# Mutating a nanobody against bacterial thioredoxin

The target was bacterial thioredoxin: MGNENSKTTQLSEANFREEVLQNPMPTLVEIGAEWCGGCEIMAPVLERLAVLFTDRVTFRKLDIDANEALAREYGVSELPFLLLFKNGRLVDHVVGVIPANELENRLKKMLEKPEFG

The starting nanobody, numbered sequentially rather than by an antibody scheme: QVQLVESGGGLVQAGGSLRLSCAASGYTSSISRMGWFRQAPGKEREGVAAMYINLGITLYADSVKGRFTISRDKGKNTVYLQMDSLKPEDTATYYCAALVPTRSAPYEYHWGQGTQVTVSS

Here is the predicted structure of the unmutated complex.
């Protein structure tokens, strides 16, 4: 897509393990597609949150059209689909478009330490 | 190769309905997504509706949500676009498209010939 202004690294089956599963940083993965209207809505939200959570959350993108097997593995049911990983483990997901403040709250919750270990 | 054969276009009054069909043949097992794009004179081709064949995910342009429904005939690799409550602004050439992953690029589009839909007021 020629006008995409994302600073998010593109994921594939080739780099997913290294970039996500072996990444100690909390990671948000957006699964999307070309001409996906909801993905266009979320793009500025994710770009802003990537700045706000610099050095706290890594933001990555996965194109479903090139990575159908990964999308199936994670049960993608609608686009966009967001996966939230902590220490390489899936801890939350979002189906479809979500308001920016609600996504911010989910990211903050993901970063919270457990009160009791 | 994948071949796409479209049918169902025509002239219809505003508020009416049409059903488009697209039958895929050839190496169809590699198709990941099928759907419909449209192009009105003086405008860029835009996505209308799509279905991910193996995942069951559907996508719709906002302008057609609630009015258009994409569906599939599992046994024939045929997708359909049911277009209800048609408006003059739906007038366009409608193209069936199939998305196929490739070795040299992430994927490539295969296109039908296009079928004209004209909605008169």
């Amino acid at each position: 897509m020629g006008n995409e202004n994302s600073k998010t690294t593109q994921l594939s089956e080739a780099n997913f393990r290294e970039e996500v599963l072996q990444n100690p940083m909390p990671t948000l993965v957006e699964i999307g597609a070309e001409w996906c209207g909801g993905c266009e809505i979320m793009a500025p939200v994710l770009e802003r949150l990537a700045v706000l959570f610099t050095d706290r959350v890594t933001f990555r993108k996965l194109d479903i059209d090139a990575n159908e097997a990964l999308a199936r593995e994670y049960g993608v049911s609608e686009l966009p689909f967001l996966l939230l990983f902590k220490n390489g483990r899936l801890v939350d997901h979002v189906v479809g478009v979500i308001p920016a403040n609600e996504l911010e709250n989910r990211l903050k919750k993901m970063l919270e330490k457990p009160e009791f270990g | 190769q994948v071949q796409l054969v479209e049918s169902g276009g025509g002239l219809v009054q505003a508020g009416g309905s049409l059903r488009l069909s697209c039958a895929a043949s050839g190496y169809t097992s590699s198709i990941s997504r099928m759907g419909w794009f449209r192009q009105a004179p003086g405008k860029e081709r835009e996505g209308v509706a799509a279905m991910y064949i193996n995942l069951g995910i559907t996508l719709y342009a906002d302008s057609v949500k609630g009015r258009f429904t994409i569906s599939r005939d599992k046994g024939k690799n045929t997708v359909y676009l049911q277009m209800d409550s048609l408006k003059p602004e739906d007038t366009a050439t409608y193209y069936c498209a199939a998305l196929v992953p490739t070795r040299s690029a992430p994927y490539e589009y295969h296109w039908g010939q296009g079928t004209q839909v004209t909605v008169s007021s």

Every structure and binding outcome described here came from computation, not from measurement.

## 1. Candidate I57D

The CDR2 mutation I57D made the modelled interaction much weaker, so the starting design remained the baseline. The binder's I57 had rested against V76 and S77 in a target loop, and with aspartate there the nanobody could not be placed reliably. The likely cost was twofold: less nonpolar surface to cover the target valine, and a carboxylate that would have to shed water to sit beside it.

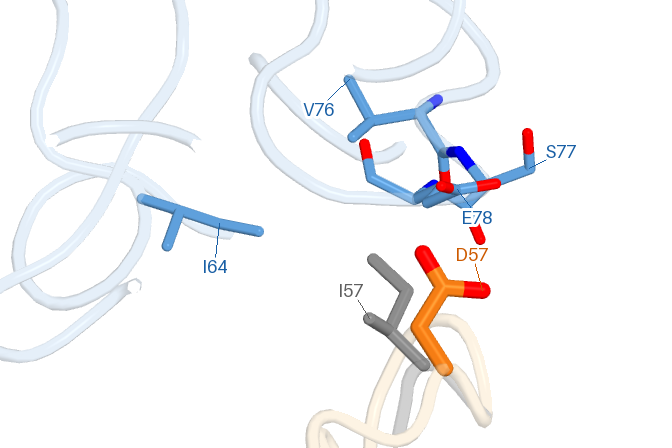
I57D laid onto the earlier design's pose, with the old side chain in gray, the new one in orange, and target I64, V76, S77 and E78 in blue. The close-ups each come from a single predicted structure, whose polar contacts are dashed; some don't hold up in repeat predictions, and the text doesn't count them.

## 2. Candidate L59Y

L59Y, also in CDR2, was computed to be highly unfavorable and was dropped. The leucine had lain against target W35 and L79, bridging two hydrophobic loop residues. The tyrosine variant gave no dependable structure of the complex, so its contacts could not be read. A long, rigid ring with a polar tip was probably more than this space could accommodate.

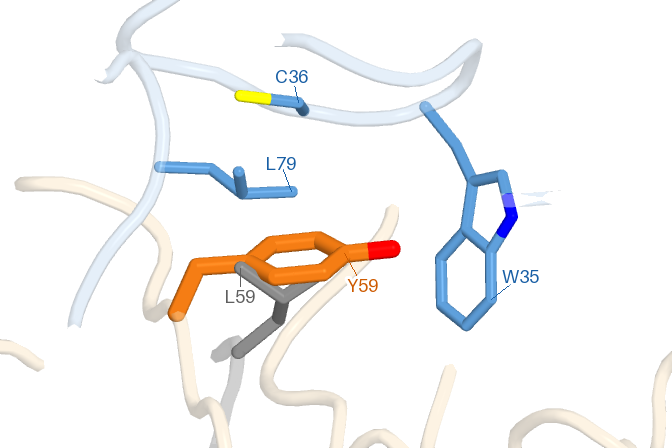
L59Y with target W35, C36 and L79.

## 3. Candidate Y52H/I57Q

With Y52H/I57Q the modelled interaction became far weaker, and the baseline stood. In CDR2, Y52 had touched target I64, D65 and L79 and hydrogen-bonded to D65, while the binder's I57 covered target V76 and S77. The double mutant had no well-defined binding mode. Histidine lacks tyrosine's reach and glutamine is much more polar than isoleucine, so either mutation could have been responsible.

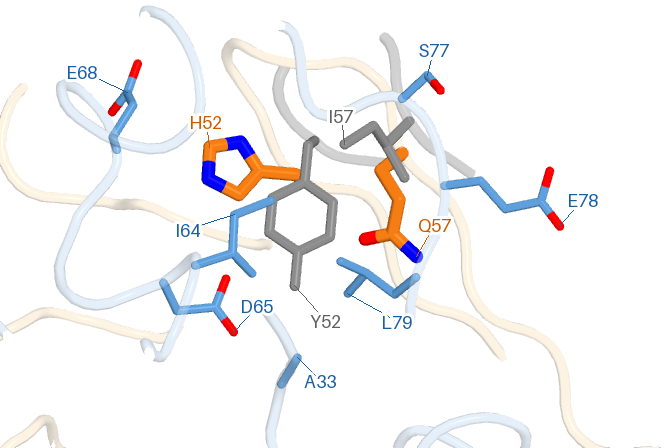
Y52H/I57Q among target residues including I64, D65, S77 and L79.

## 4. Candidate I53L/I57A

The CDR2 pair I53L/I57A was computed to be unfavorable, and neither mutation was kept. The binder's I53 had made no consistent contact with thioredoxin, whereas its I57 sat against target V76 and S77. The variant's position on the target was uncertain. Trimming residue 57 to a methyl group plausibly gave up useful packing, although an effect of I53L on the loop's shape could not be excluded.

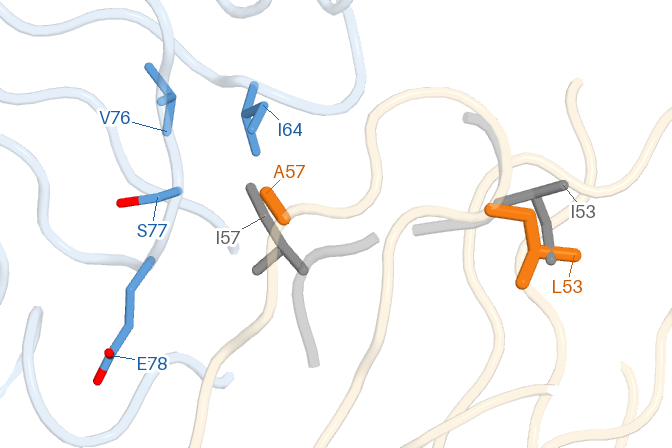
I53L/I57A with target I64, V76, S77 and E78.

## 5. Candidate R33D

R33D, in CDR1, greatly weakened the modelled interaction and was discarded. The arginine had done two jobs, lying against target W35 and forming a salt bridge with target D65. No trustworthy complex emerged with aspartate. Its short side chain would be expected to cover little of the tryptophan, and the charge reversal would turn an attraction to target D65 into a repulsion.

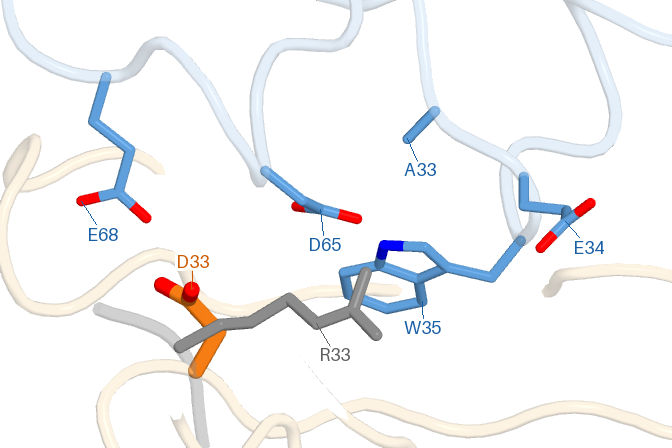
R33D near target E34, W35, D65 and E68.

## 6. Candidate A50L/Y109R

Combining CDR2 and CDR3 mutations in A50L/Y109R gave a weaker modelled interaction, leaving the baseline unchanged. The binder's L50 still met target W35, as the alanine had. Its Y109 had only grazed target E34 and W35, and R109 found no lasting partner.

The surroundings shifted, however. Binder R33 and framework F37 both lost their packing against target W35, and binder L99 came away from target D65. New packing of binder R33 against that aspartate, and a backbone hydrogen bond between binder N54 and target R72, did not compensate. The larger leucine may have crowded its neighbors off the tryptophan, though it was never tested apart from Y109R.

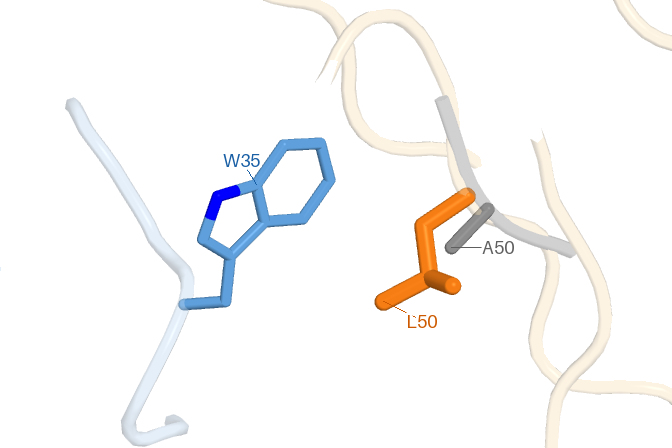
A50L beside target W35.

## 7. Candidate N54D

The CDR2 mutation N54D made the modelled interaction stronger, and this candidate became the baseline. The asparagine had merely brushed target E68. Aspartate, nearly the same size, formed a salt bridge with target R72 on the same helical stretch. It also brought a negative charge close to target E68, so the exchange was mixed, but the attraction to the arginine apparently outweighed the repulsion.

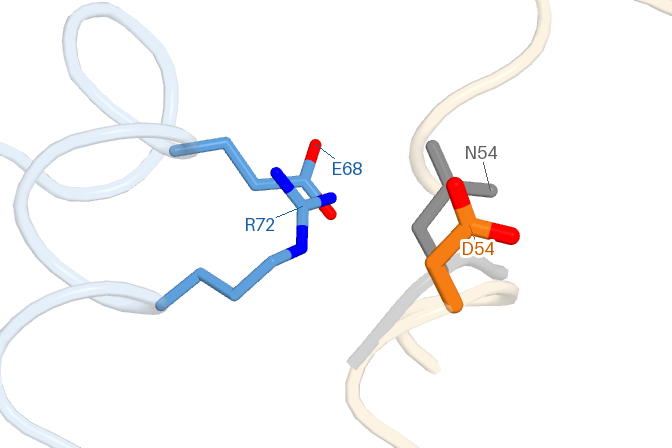
N54D with target E68 and R72.

## 8. Candidate S32E

Added to the N54D baseline, S32E in CDR1 was computed to be strongly unfavorable and was not retained. The serine had made only glancing contact with target E68, and the glutamate variant could not be positioned with any certainty. Electrostatics offered the simplest explanation: a longer, acidic side chain would project toward target D65 and E68, presumably without the positive partner that binder D54 had found.

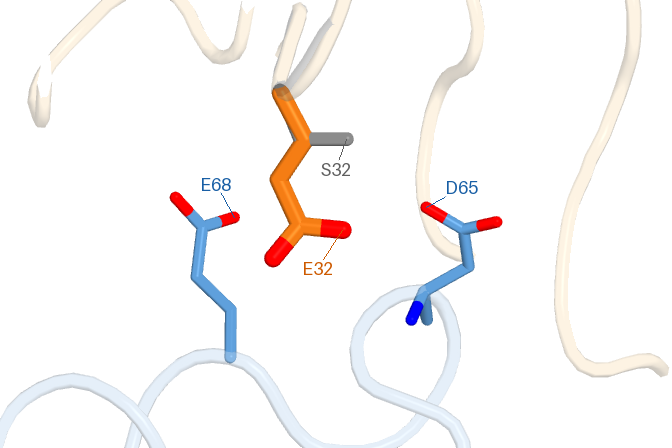
S32E superposed on the earlier design's pose, with target D65 and E68.

## 9. Candidate L59F

The modelled interaction got much weaker with L59F, so the leucine stayed. Its contacts with target W35 and L79 gave way to a complex too uncertain to interpret. Phenylalanine is hydrophobic and has no hydroxyl, yet it fared much as tyrosine had. That pointed to the size or flat shape of the ring, more than polarity, as the difficulty at binder position 59.

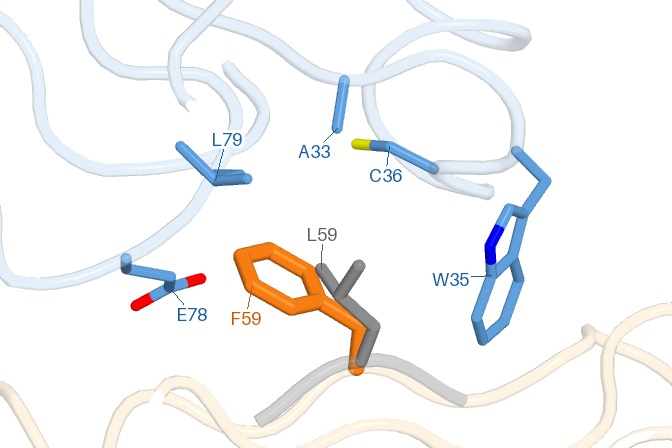
L59F overlaid on the earlier design's pose, near target W35, C36 and L79.

## 10. Candidate L55N/Y107N

L55N/Y107N was computed to be very unfavorable, and the baseline kept N54D alone. In CDR2, L55 had nestled against target I64, E68 and R72, while Y107 in CDR3 leaned on target D65. With both asparagines, the nanobody had no convincing placement. Even charged residues offer methylene groups for packing, and small polar side chains probably covered these surfaces poorly. How the loss divided between the mutations remained unknown.

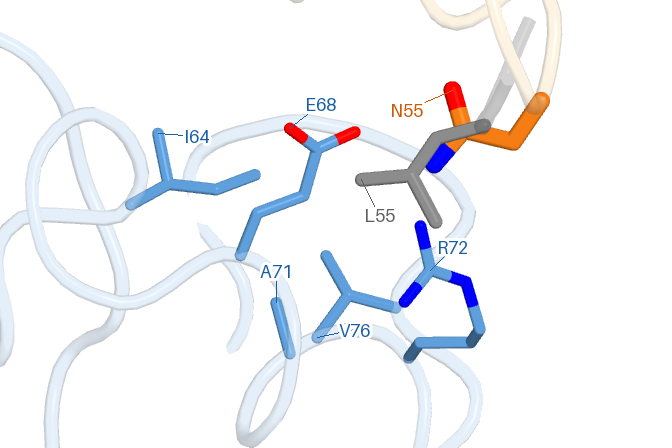
L55N laid onto the earlier design's pose, with target I64, E68, A71, R72 and V76.

## 11. Candidate S32Q/L59I

With S32Q/L59I the modelled interaction became stronger, and both mutations joined N54D in the baseline. Where the serine had scarcely reached target E68, the binder's Q32 lay against it and hydrogen-bonded to the backbone of target D65. Binder I59 preserved the contacts with target W35 and L79 and added target C36. Next door, framework Y60 gained a main-chain hydrogen bond with the backbone of target G37.

Glutamine offers glutamate's reach, but it is neutral and can donate a hydrogen bond, which may explain the contrast with S32E. Isoleucine keeps leucine's volume and moves the branch point, a gentler change than either aromatic ring. Both mutations made plausible contributions, but because they arrived together, neither could claim the gain alone.

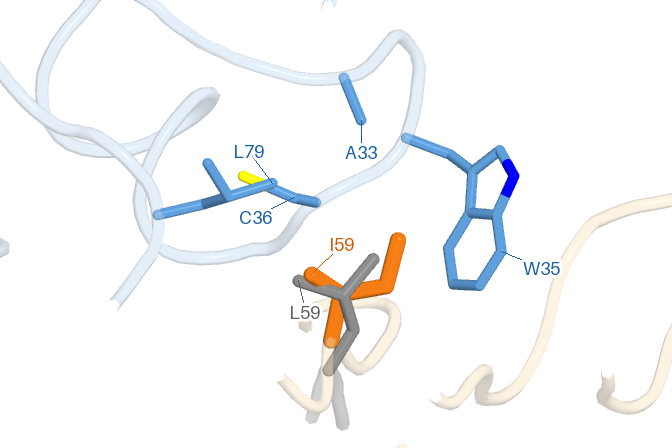
L59I with target A33, W35, C36 and L79.

## 12. Candidate A105P

A105P, in CDR3, was computed to be favorable and was carried into the baseline. Neither the alanine nor the proline touched thioredoxin persistently, so direct contacts did not explain the result. Proline restricts backbone rotation and might have steadied the loop in a useful conformation, but that was conjecture.

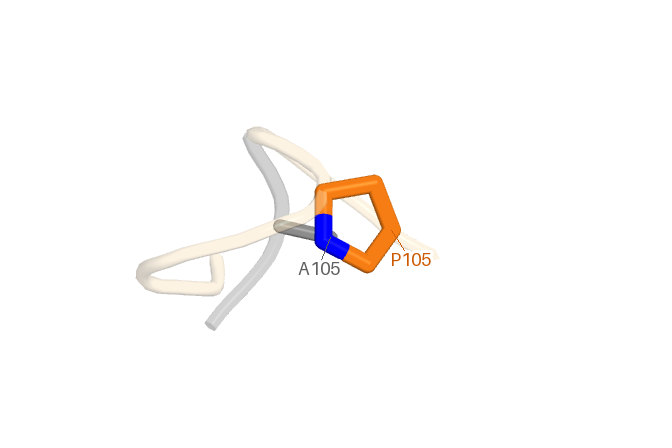
A105P, with no target residue near enough to be drawn.

## 13. Candidate Y52D

A far weaker modelled interaction followed from Y52D, which was rejected. The tyrosine had spanned target I64, D65 and L79, with a hydrogen bond to D65, and its replacement left no reliable binding geometry. Aspartate removed the ring and would have set one carboxylate near another. Together with Y52H/I57Q, this suggested that the site needed tyrosine's combination of broad surface and hydrogen bonding.

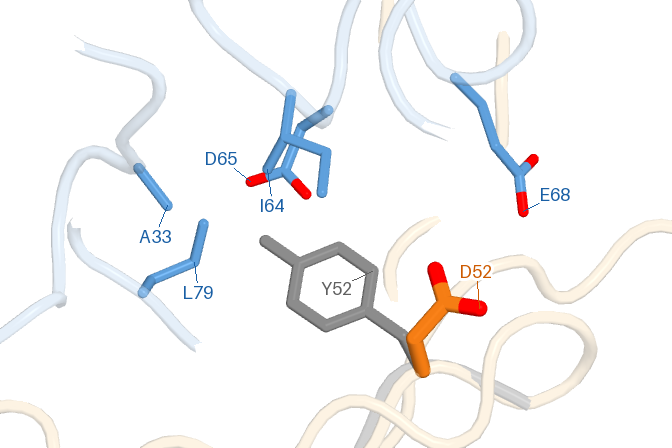
Y52D among target A33, I64, D65, E68 and L79.

## 14. Candidate R33T

R33T was computed to be markedly unfavorable, and the baseline held. Threonine only skimmed target D65 and E68, replacing neither the arginine's salt bridge to target D65 nor its contact with target W35.

Other contacts changed too. Binder Y52 left target L79, binder I59 left target C36, and the backbone hydrogen bond from binder Y60 to target G37 disappeared. In exchange, binder Y52 reached target W35 and binder Y107 hydrogen-bonded to target D63. Since threonine is neutral, the result implied that losing arginine was costly even without the repulsion proposed for R33D.

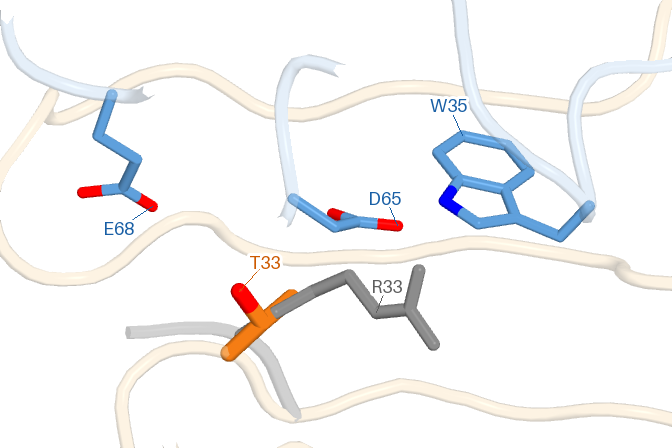
R33T with target W35, D65 and E68.

## 15. Candidate Q32L

Q32L weakened the modelled interaction, so the glutamine was retained. Leucine still lay against target E68, but it could not make the hydrogen bond to the backbone of target D65. With no other contact changing, this was a fairly clean indication that the amide at binder position 32 contributed something beyond bulk.

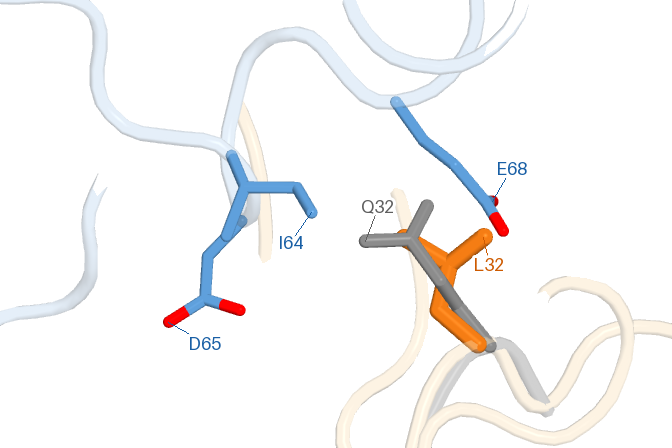
Q32L beside target I64, D65 and E68.

## 16. Candidate R33Y

With R33Y the modelled interaction was much weaker, and the arginine stayed. Tyrosine made only marginal contact with target W35 and D65, the salt bridge was gone, and binder Y52 lost its packing against target D65 and L79. An acidic, a small polar and an aromatic residue had all fared badly here, suggesting that arginine's flexible length and positive charge suited this pair of target residues particularly well.

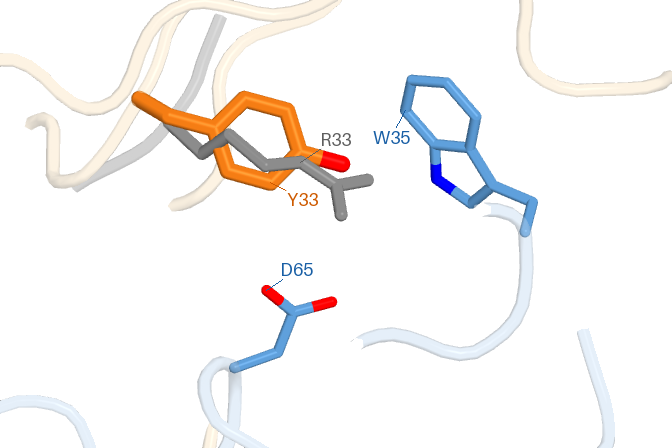
R33Y with target W35 and D65.

## The final design

The best design was candidate 12, carrying S32Q/N54D/L59I/A105P: QVQLVESGGGLVQAGGSLRLSCAASGYTSSIQRMGWFRQAPGKEREGVAAMYIDLGITIYADSVKGRFTISRDKGKNTVYLQMDSLKPEDTATYYCAALVPTRSPPYEYHWGQGTQVTVSS

Its modelled interaction was much stronger than that of the starting nanobody, and its interface was predicted with confidence. In CDR3, P106 and Y107 now touched target A66, although these contacts could not be assigned to any one mutation, and the initial hydrogen bond from binder Y107 to target E34 was absent. Binder D54 remained near target E68, but its salt bridge with target R72 did not appear in the final structure, which left the explanation for N54D tentative.

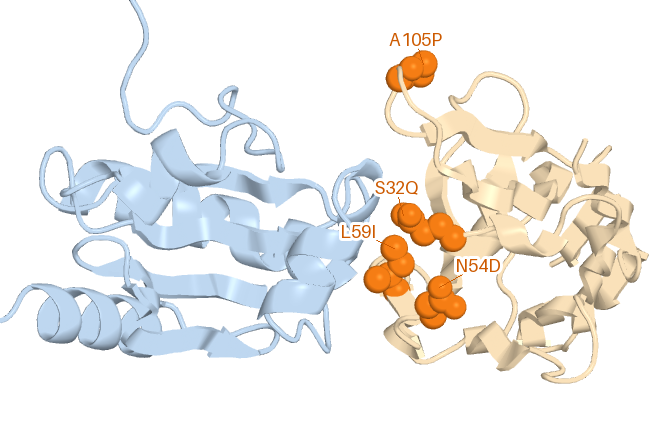
The whole final complex, with thioredoxin in pale blue, the nanobody in pale orange, and side chains that differ from the start as orange spheres.

## What the predictions favored

The predictions favored a binder that covered the target's W35, I64, V76 and L79 while giving polar partners to its D65. Binder R33 and Y52 were central, each combining packing with a polar interaction to that aspartate. The preferred residue at binder position 32 was glutamine, a neutral donor able to reach the target backbone. Aspartate was favored over asparagine at position 54, near target R72, and proline over alanine at 105, for reasons the contacts did not reveal.

Branched aliphatic side chains suited binder positions 57 and 59. The evidence for keeping L55, Y107 and a small residue at 50 was less direct, coming only from paired mutations. The changes computed to be most worth avoiding were replacing R33, putting an aromatic ring at 59, introducing an acid at 32, 52 or 57, and trading the large packing residues of the binder's loops for small polar ones.